# Shaping a minibinder against sigma-70

The target was RNA polymerase subunit sigma-70 from Faecalitalea cylindroides, possibly just one domain of it.

Target sequence: MDRKDYIRAKTDILWSKLYNYRRFNTEYLFLQDELAKLDEKVKDLQKPKGISLSDDRVQNPKSQDTILLEIFTKQKQVEKEMLLAFGKMSEIRTIINLIEDDDIKGIAIKKFINDVSWDELAHEYCCDRGTLVYKIKKELSKFLHFSQCEKD

Starting binder, 64 residues: MKTNKEKIKELFKKYPNFDEEDQKIIEKLANGEMLSKRELKRLAELPGGMDPEDKQFLLRLFLQ

Modelled complex:
């Protein structure tokens, strides 16, 4: 694979990553809501009980300590998954922030972070989708290089 | 400051689930070697589960 083809292949990888931002953001928000629900369960289990007395015939097969441990374990898993989703979103934001042309960076932000459709962007910028895609990919390729020491 | 070679050794210790092929691909990136199309595709499909700082480090290796 020659240098031009290598840079194009890397550009296409960066391009495909940009489309994933919305999915990771949705995943992050879902996990954030799930963590809030688990926090509420912990608060409820630790409230001073009112009295008495509920029907003693209802059996609870698990102790409160076992239930809390299960919730704490799930909280840790949800927190880990949120960190992973955040890392994926941060990677995509870093890629976009490396774009030098502020107008093209703005288009990428509207498309991939704010989820503006290609039709809306084409109308806003009086420019077809193919031209917008080309301009963004060209900017992505500008900060890719194949070791400066090997080719200078 | 740590070199890229030292950083990838720490990365492989932190994430032992990288198989031997993935480790070789990351080593090639750190050495500035050109990857094949197959190696680039495999790198793009590396499993998630890395801390954000470690993903940023791999991105920097990819961009060089």
């Amino acid at each position: 694979m020659d240098r031009k083809d290598y840079i194009r292949a890397k550009t296409d990888i960066l391009w495909s990553k940009l489309y994933n931002y919305r999915r990771f953001n949705t995943e992050y928000l879902f996990l954030q809501d799930e963590l809030a629900k688990l926090d509420e369960k912990v608060k409820d289990l630790q409230k001073p009980k009112g009295i008495s007395l509920s029907d003693d015939r209802v059996q609870n097969p698990k102790s409160q300590d076992t239930i809390l441990l299960e919730i704490f374990t799930k909280q840790k898993q949800v927190e880990k998954e949120m960190l992973l989703a955040f890392g994926k979103m941060s990677e995509i934001r870093t890629i976009i922030n490396l774009i030098e042309d502020d107008d093209i960076k703005g288009i990428a932000i509207k498309k991939f972070i704010n989820d503006v459709s290609w039709d809306e962007l084409a109308h806003e910028y009086c420019c077809d989708r193919g031209t917008l895609v080309y301009k963004i990919k060209k900017e992505l390729s500008k900060f890719l290089h194949f070791s400066q020491c090997e080719k200078d | 400051m740590k070199t890229n070679k030292e950083k990838i050794k720490e990365l492989f210790k932190k994430y032992p689930n990288f198989d031997e092929e993935d480790q070789k691909i990351i080593e090639k990136l750190a050495n500035g070697e050109m990857l094949s199309k197959r190696e680039l595709k495999r790198l793009a499909e590396l499993p998630g589960g890395m801390d954000p700082e470690d993903k940023q480090f791999l991105l920097r290796l990819f961009l060089q």

Let's begin with the site. On the target, it took in a helical face bearing Tyr6, Lys10, Ile13 and Leu14, a helical stretch from Leu83 to Ile95, and the region around Phe143 and Leu144. The binder met it with its fourth helix, its third helix and a nearby loop.

We made and tested none of these binders; every structure and binding effect is a prediction. Each step applied one or two substitutions to the running best, initially the starting design.

## 1. L40Q and F62W

Predicted affinity with L40Q and F62W together was severely compromised. The binder's Leu40, in helix 3, had rested against target Tyr6 and Ile13, while its Phe62, in helix 4, lay against Lys10, Ile13, Leu14 and Leu144. One greasy contact became polar and the other bulkier. No reliable pose emerged, and we could not yet apportion the blame.

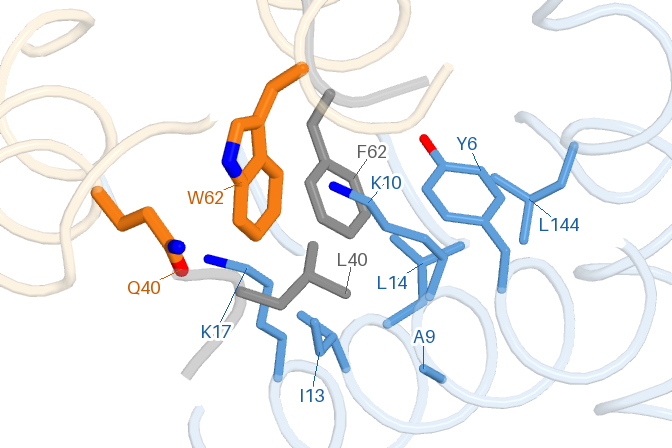
F62W and L40Q near target Tyr6, Lys10, Ile13 and Leu14, with old side chains gray, new ones orange and target residues blue. Each close-up shows one of several predicted models, with close polar atoms joined by dashes; the text goes by what most predictions agree on, which may be fewer bonds.

## 2. F62W

F62W, applied alone, yielded a looser predicted binder. Tryptophan kept the backbone hydrogen bond to target Lys10 and the packing on Lys10, Ile13 and Leu14, but lost Leu144. Other contacts shifted: the binder's Leu40 traded Ile13 for Lys10, and its Pro52 left Leu83 and Phe86. The larger ring probably reseated the binder. This milder loss suggested that Gln40 had added to the damage in step 1.

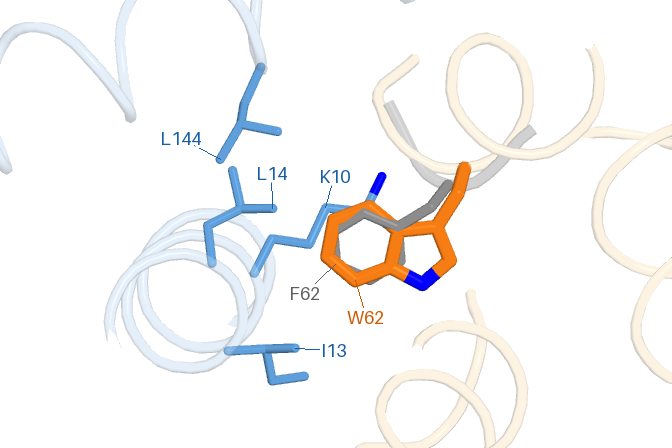
F62W beside target Lys10, Ile13, Leu14 and Leu144.

## 3. L40F

In comparison to the running best, the binder carrying L40F showed a large loss of predicted affinity. Leucine had fitted against target Tyr6 and Ile13, whereas phenylalanine left the model unsure where the binder sat. Being hydrophobic was apparently not enough; a broad, rigid ring may not fit there.

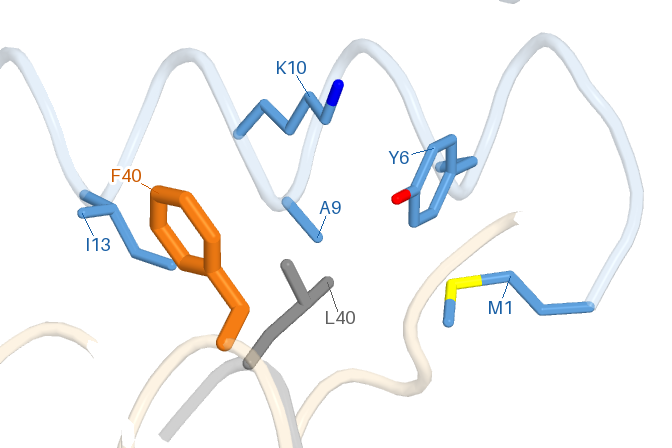
L40F, laid onto the earlier design's pose, near target Tyr6, Ala9, Lys10 and Ile13.

## 4. N4D and L63I

Grafting N4D and L63I onto the running best improved its predicted grip on the target. Binder position 4, in helix 1, made no lasting contact as either residue. At the end of helix 4, Leu63 had packed on target Phe143 and shared a backbone hydrogen bond with His145. Ile63 packed on both Phe143 and Leu144, though without that bond in this model. The binder's Lys55 also gained a salt bridge to Glu91.

Isoleucine's branching may suit this hydrophobic patch, but neither substitution was tried alone. We carried both forward.

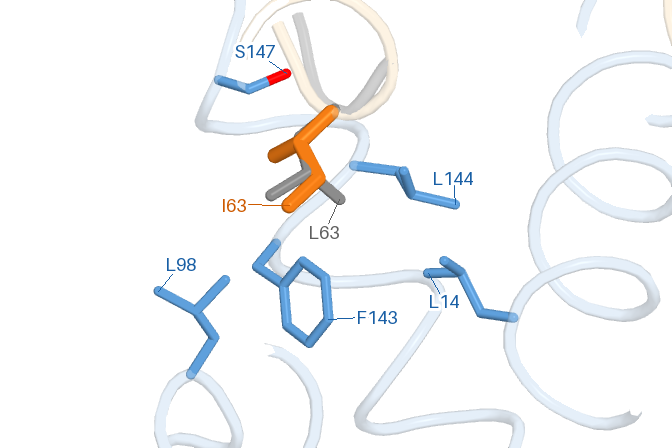
L63I near target Leu14, Leu98, Phe143 and Leu144.

## 5. L59A

Against the running best, L59A was predicted to leave a far poorer binder. Leu59, in helix 4, had reached target Thr94 and Ile95; alanine held no stable contact. The binder's Pro52 also came away from Leu83 and Gly87, and its Lys55 from Lys88. Leucine seemed to seat that whole stretch of helix.

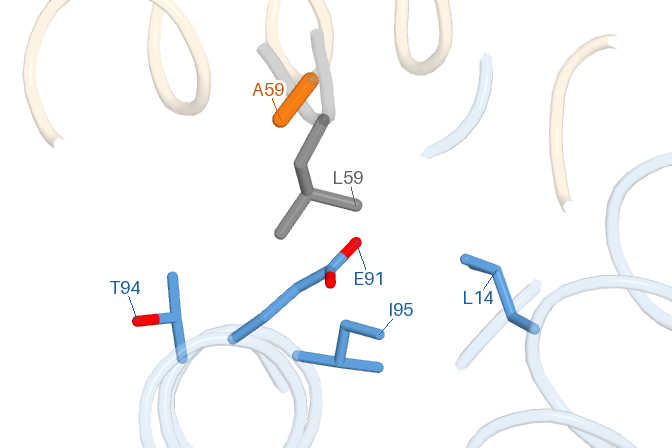
L59A near target Leu14, Glu91, Thr94 and Ile95.

## 6. K55R and F62A

In the variant with K55R and F62A, predicted recognition of the target was much poorer. The binder's Lys55, in helix 4, had lain on target Lys88 and paired with Glu91. Arginine preserved the charge, while alanine removed the ring spanning Lys10, Ile13, Leu14 and Leu144. With no trustworthy pose to inspect, the missing ring was a suspect, though this pair could not establish it.

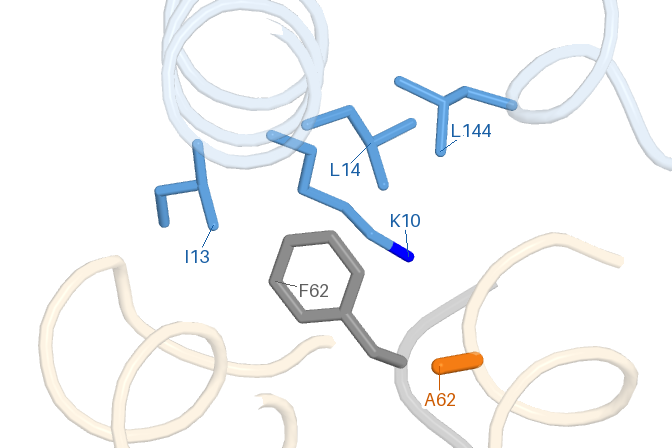
F62A beside target Lys10, Ile13, Leu14 and Leu144.

## 7. L59T

With L59T, computed affinity fell sharply. Threonine touched target Glu91 and hydrogen-bonded to it, but gave up leucine's packing on Thr94 and Ile95. The binder's Gln56 lost its bond to the Ser90 backbone, and its Phe62 lost Leu144. As with alanine, the side chain was probably too short, and a new hydrogen bond did not make up for it.

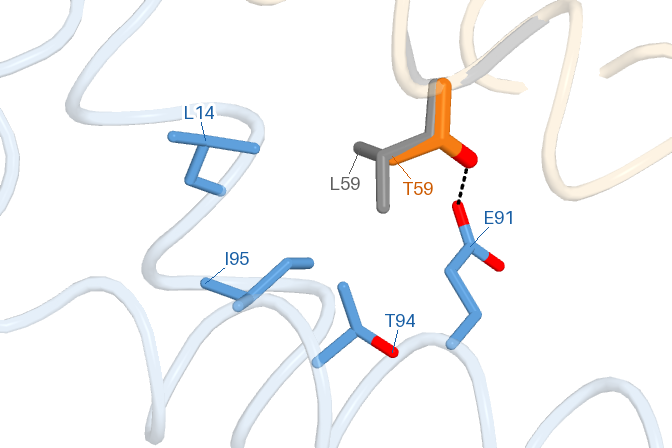
L59T near target Leu14, Glu91, Thr94 and Ile95.

## 8. M34Y and F62L

M34Y and F62L, applied together, yielded a much looser predicted binder. Met34, in the loop before the binder's third helix, had leaned on target Tyr6. Tyrosine put a stiff ring there, while leucine offered Lys10, Ile13, Leu14 and Leu144 less surface than Phe62 had. Either could explain why the complex was no longer convincingly modelled.

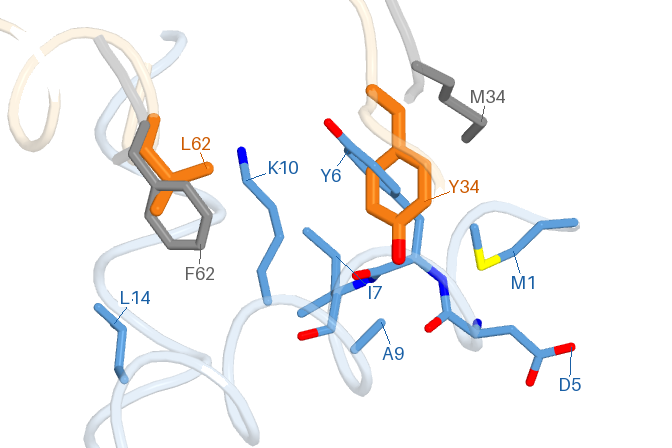
F62L and M34Y, laid onto the earlier design's pose, near target Met1, Tyr6, Lys10 and Leu14.

## 9. M34K

Compared with the running best, the binder carrying M34K showed a steep loss of predicted affinity, and its placement became uncertain. Lysine is long and flexible like methionine, but ends in a charge. Where the binder's Met34 had packed on target Tyr6, that charge may have been costly to bury, or repelled by the target's nearby Arg3.

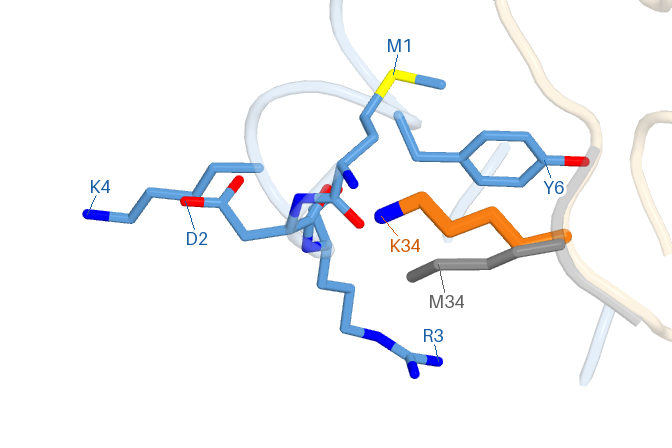
M34K, laid onto the earlier design's pose, near target Met1, Arg3 and Tyr6.

## 10. Q64F

Grafting Q64F onto the running best left its predicted grip essentially unchanged. The binder's final residue had only grazed target Lys10 and Ser147, and phenylalanine settled against His145 instead. A contact at a presumably mobile chain end may be worth little. We kept Gln64.

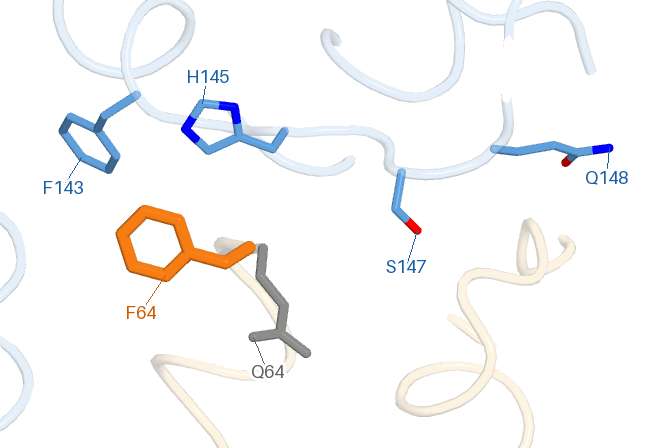
Q64F near target Phe143, His145, Ser147 and Gln148.

## 11. K55R

Against the running best, K55R was predicted to leave a better binder. Arginine retained lysine's packing on target Lys88 and salt bridge to Glu91, and added packing on Glu91. Its broad, flat charged group probably engaged the glutamate more fully, outweighing its approach to the target's positive Lys17.

We carried K55R forward. The result also pointed to F62A as the likely cause of the loss in step 6.

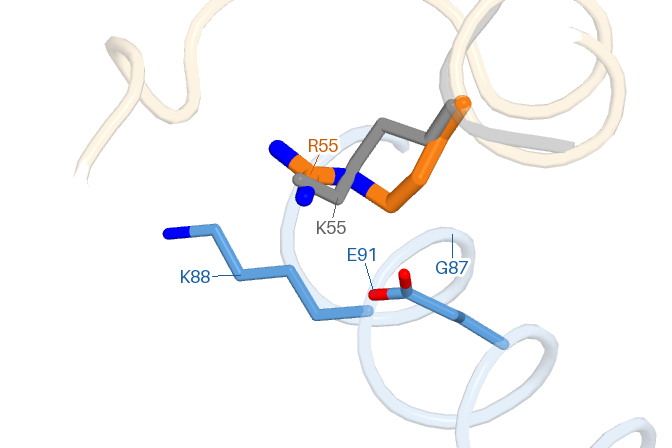
K55R beside target Gly87, Lys88 and Glu91.

## 12. K13E

In the K13E variant, predicted recognition of the target was intact. Binder position 13, in helix 1, had no sustained contact before or after, which probably explains why reversing its charge mattered so little. Lys13 stayed.

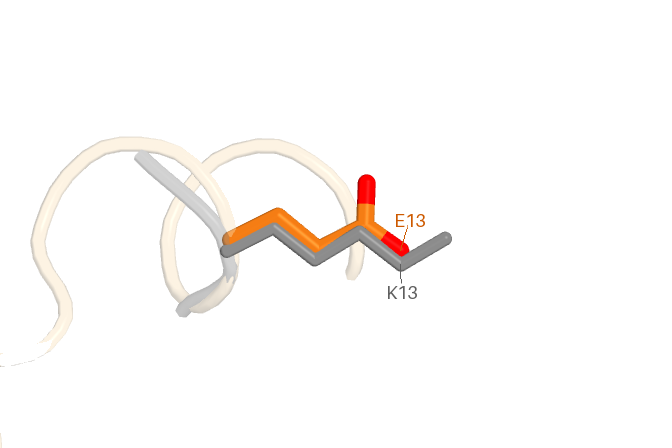
K13E, with no target residue close enough to be drawn.

## 13. K28R and L46G

Predicted affinity with K28R and L46G was badly compromised, and the model found no dependable pose. Neither the binder's Lys28, in helix 2, nor its Leu46, in a loop, had been in regular contact with the target, so the contacts did not explain this. Glycine might have loosened the binder's own fold, but the two substitutions were never separated.

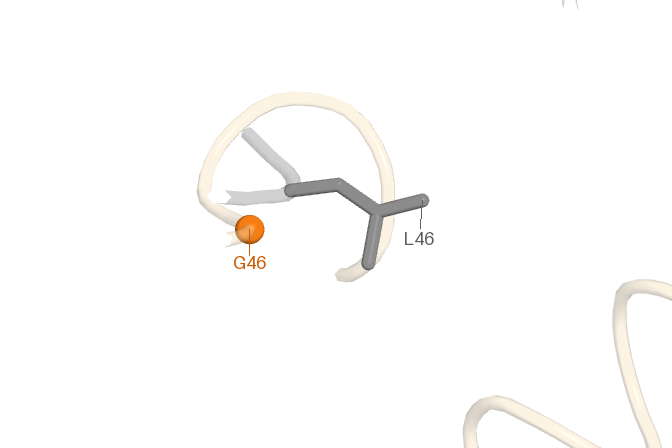
L46G, laid onto the earlier design's pose, with no target residue close enough to be drawn.

## 14. D51E

D51E yielded a binder predicted to be about equivalent to the running best. In the loop leading into the binder's fourth helix, aspartate and glutamate alike only brushed target Leu84. The longer side chain kept the same charge and found no new partner, and Asp51 remained.

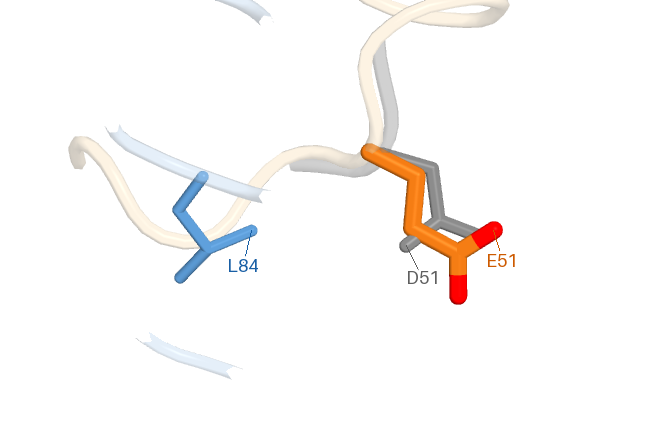
D51E beside target Leu84.

## 15. M34L

Relative to the running best, the binder carrying M34L showed a large loss of computed affinity. Its Met34 had been nestled among target Met1, Tyr6 and Phe146; with leucine, the binder could not be reliably placed. Since leucine is also hydrophobic, shape seemed to matter too. Of the residues tried here, only methionine was both unbranched and uncharged.

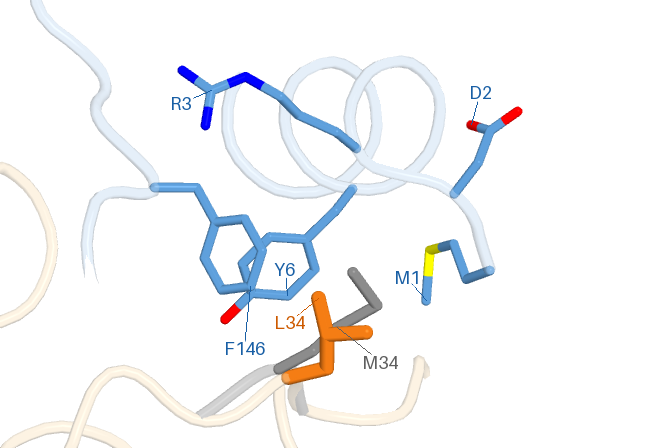
M34L, laid onto the earlier design's pose, near target Met1, Tyr6 and Phe146.

## 16. N17K

Grafting N17K onto the running best left its predicted grip about the same. This binder loop position stayed off the target either way. Elsewhere, the binder's Met34 lost Met1 and Phe146, and its Ile63 exchanged a backbone bond with His145 for one to Ser147. These contacts near the target's chain ends seemed able to shift at little cost. We kept Asn17.

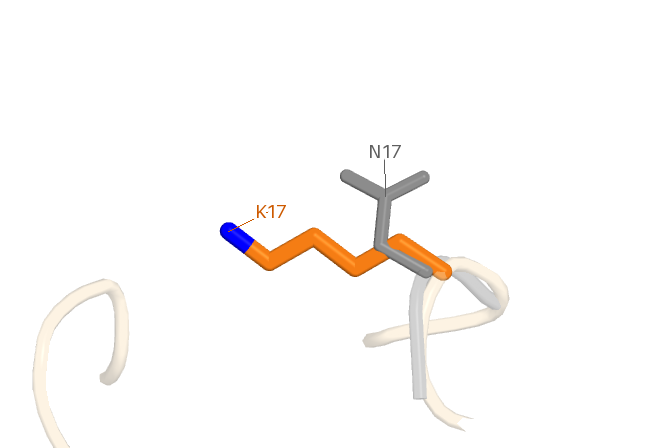
N17K, with no target residue close enough to be drawn.

## 17. L35I and L59K

Against the running best, L35I with L59K was predicted to leave a much poorer binder, without a well-defined pose. The binder's loop residue Leu35 had hydrogen-bonded to target Tyr6 through its backbone, which isoleucine could in principle also do. Lysine brought a charge to where Leu59 had packed on Glu91, Thr94 and Ile95. Steps 5 and 7 made losing Leu59 the likelier cause, although Ile35 could have contributed.

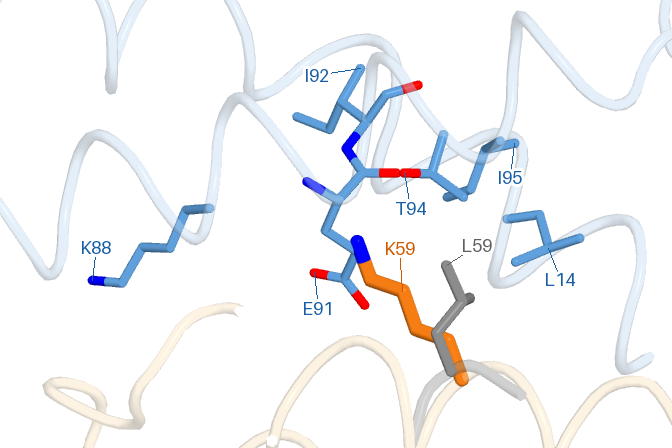
L59K, laid onto the earlier design's pose, near target Leu14, Glu91, Thr94 and Ile95.

## 18. R55I and I63F

In the variant with R55I and I63F, predicted recognition was far poorer, and no credible arrangement emerged. Isoleucine could not reproduce the salt bridge from the binder's Arg55 to target Glu91. Phenylalanine may have crowded the spot where Ile63 had packed on Phe143 and bonded to the His145 backbone. We could not tell which mattered more.

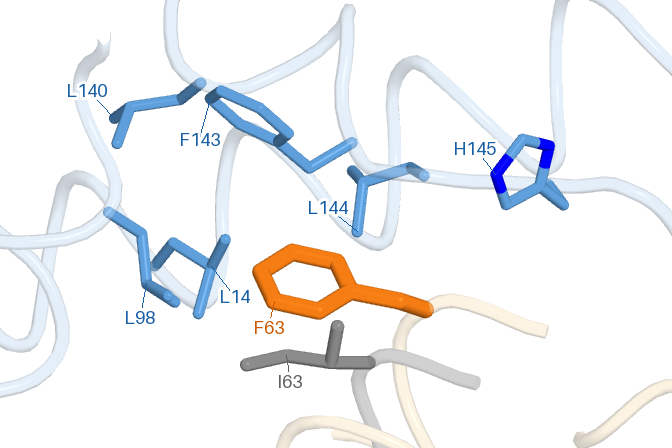
I63F near target Leu14, Leu98, Phe143, Leu144 and His145.

## What this target wants

The best design came from step 11 and carried N4D, K55R and L63I. Its modelled interface was confident, and it was predicted to bind far better than the start.

Final binder: MKTDKEKIKELFKKYPNFDEEDQKIIEKLANGEMLSKRELKRLAELPGGMDPEDRQFLLRLFIQ

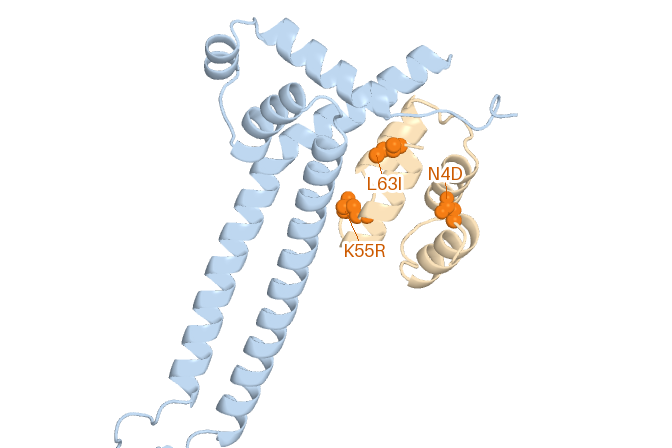
The whole final complex, with the target pale blue, the binder pale orange and side chains that differ from the start as orange spheres.

The predictions favored a closely fitted hydrophobic face on the binder's fourth helix: Leu59 against target Thr94 and Ile95, and Phe62 across Lys10, Ile13, Leu14 and Leu144. Ile63 suited Phe143, though its benefit was seen only alongside Asp4. At binder position 55, they preferred arginine to lysine for pairing with Glu91. The binder's Pro52 against Leu83 and Gly87, and Gln56 bonding to Ser90 and Thr94, completed that face but were never varied.

Around target Tyr6, the predictions favored the binder's slender Met34 and medium-sized Leu40, alongside the backbone hydrogen bond from Leu35.

They argued against short or polar residues at binder position 59, a larger ring or probably a smaller side chain at 62, phenylalanine at 40, and lysine or leucine at 34. The substitutions tried at 13, 17, 51 and 64 made little difference, but distance from the target was no guarantee, as K28R with L46G showed. Above all, the models favored side chains of the right size and shape, since even one hydrophobic residue often could not stand in for another.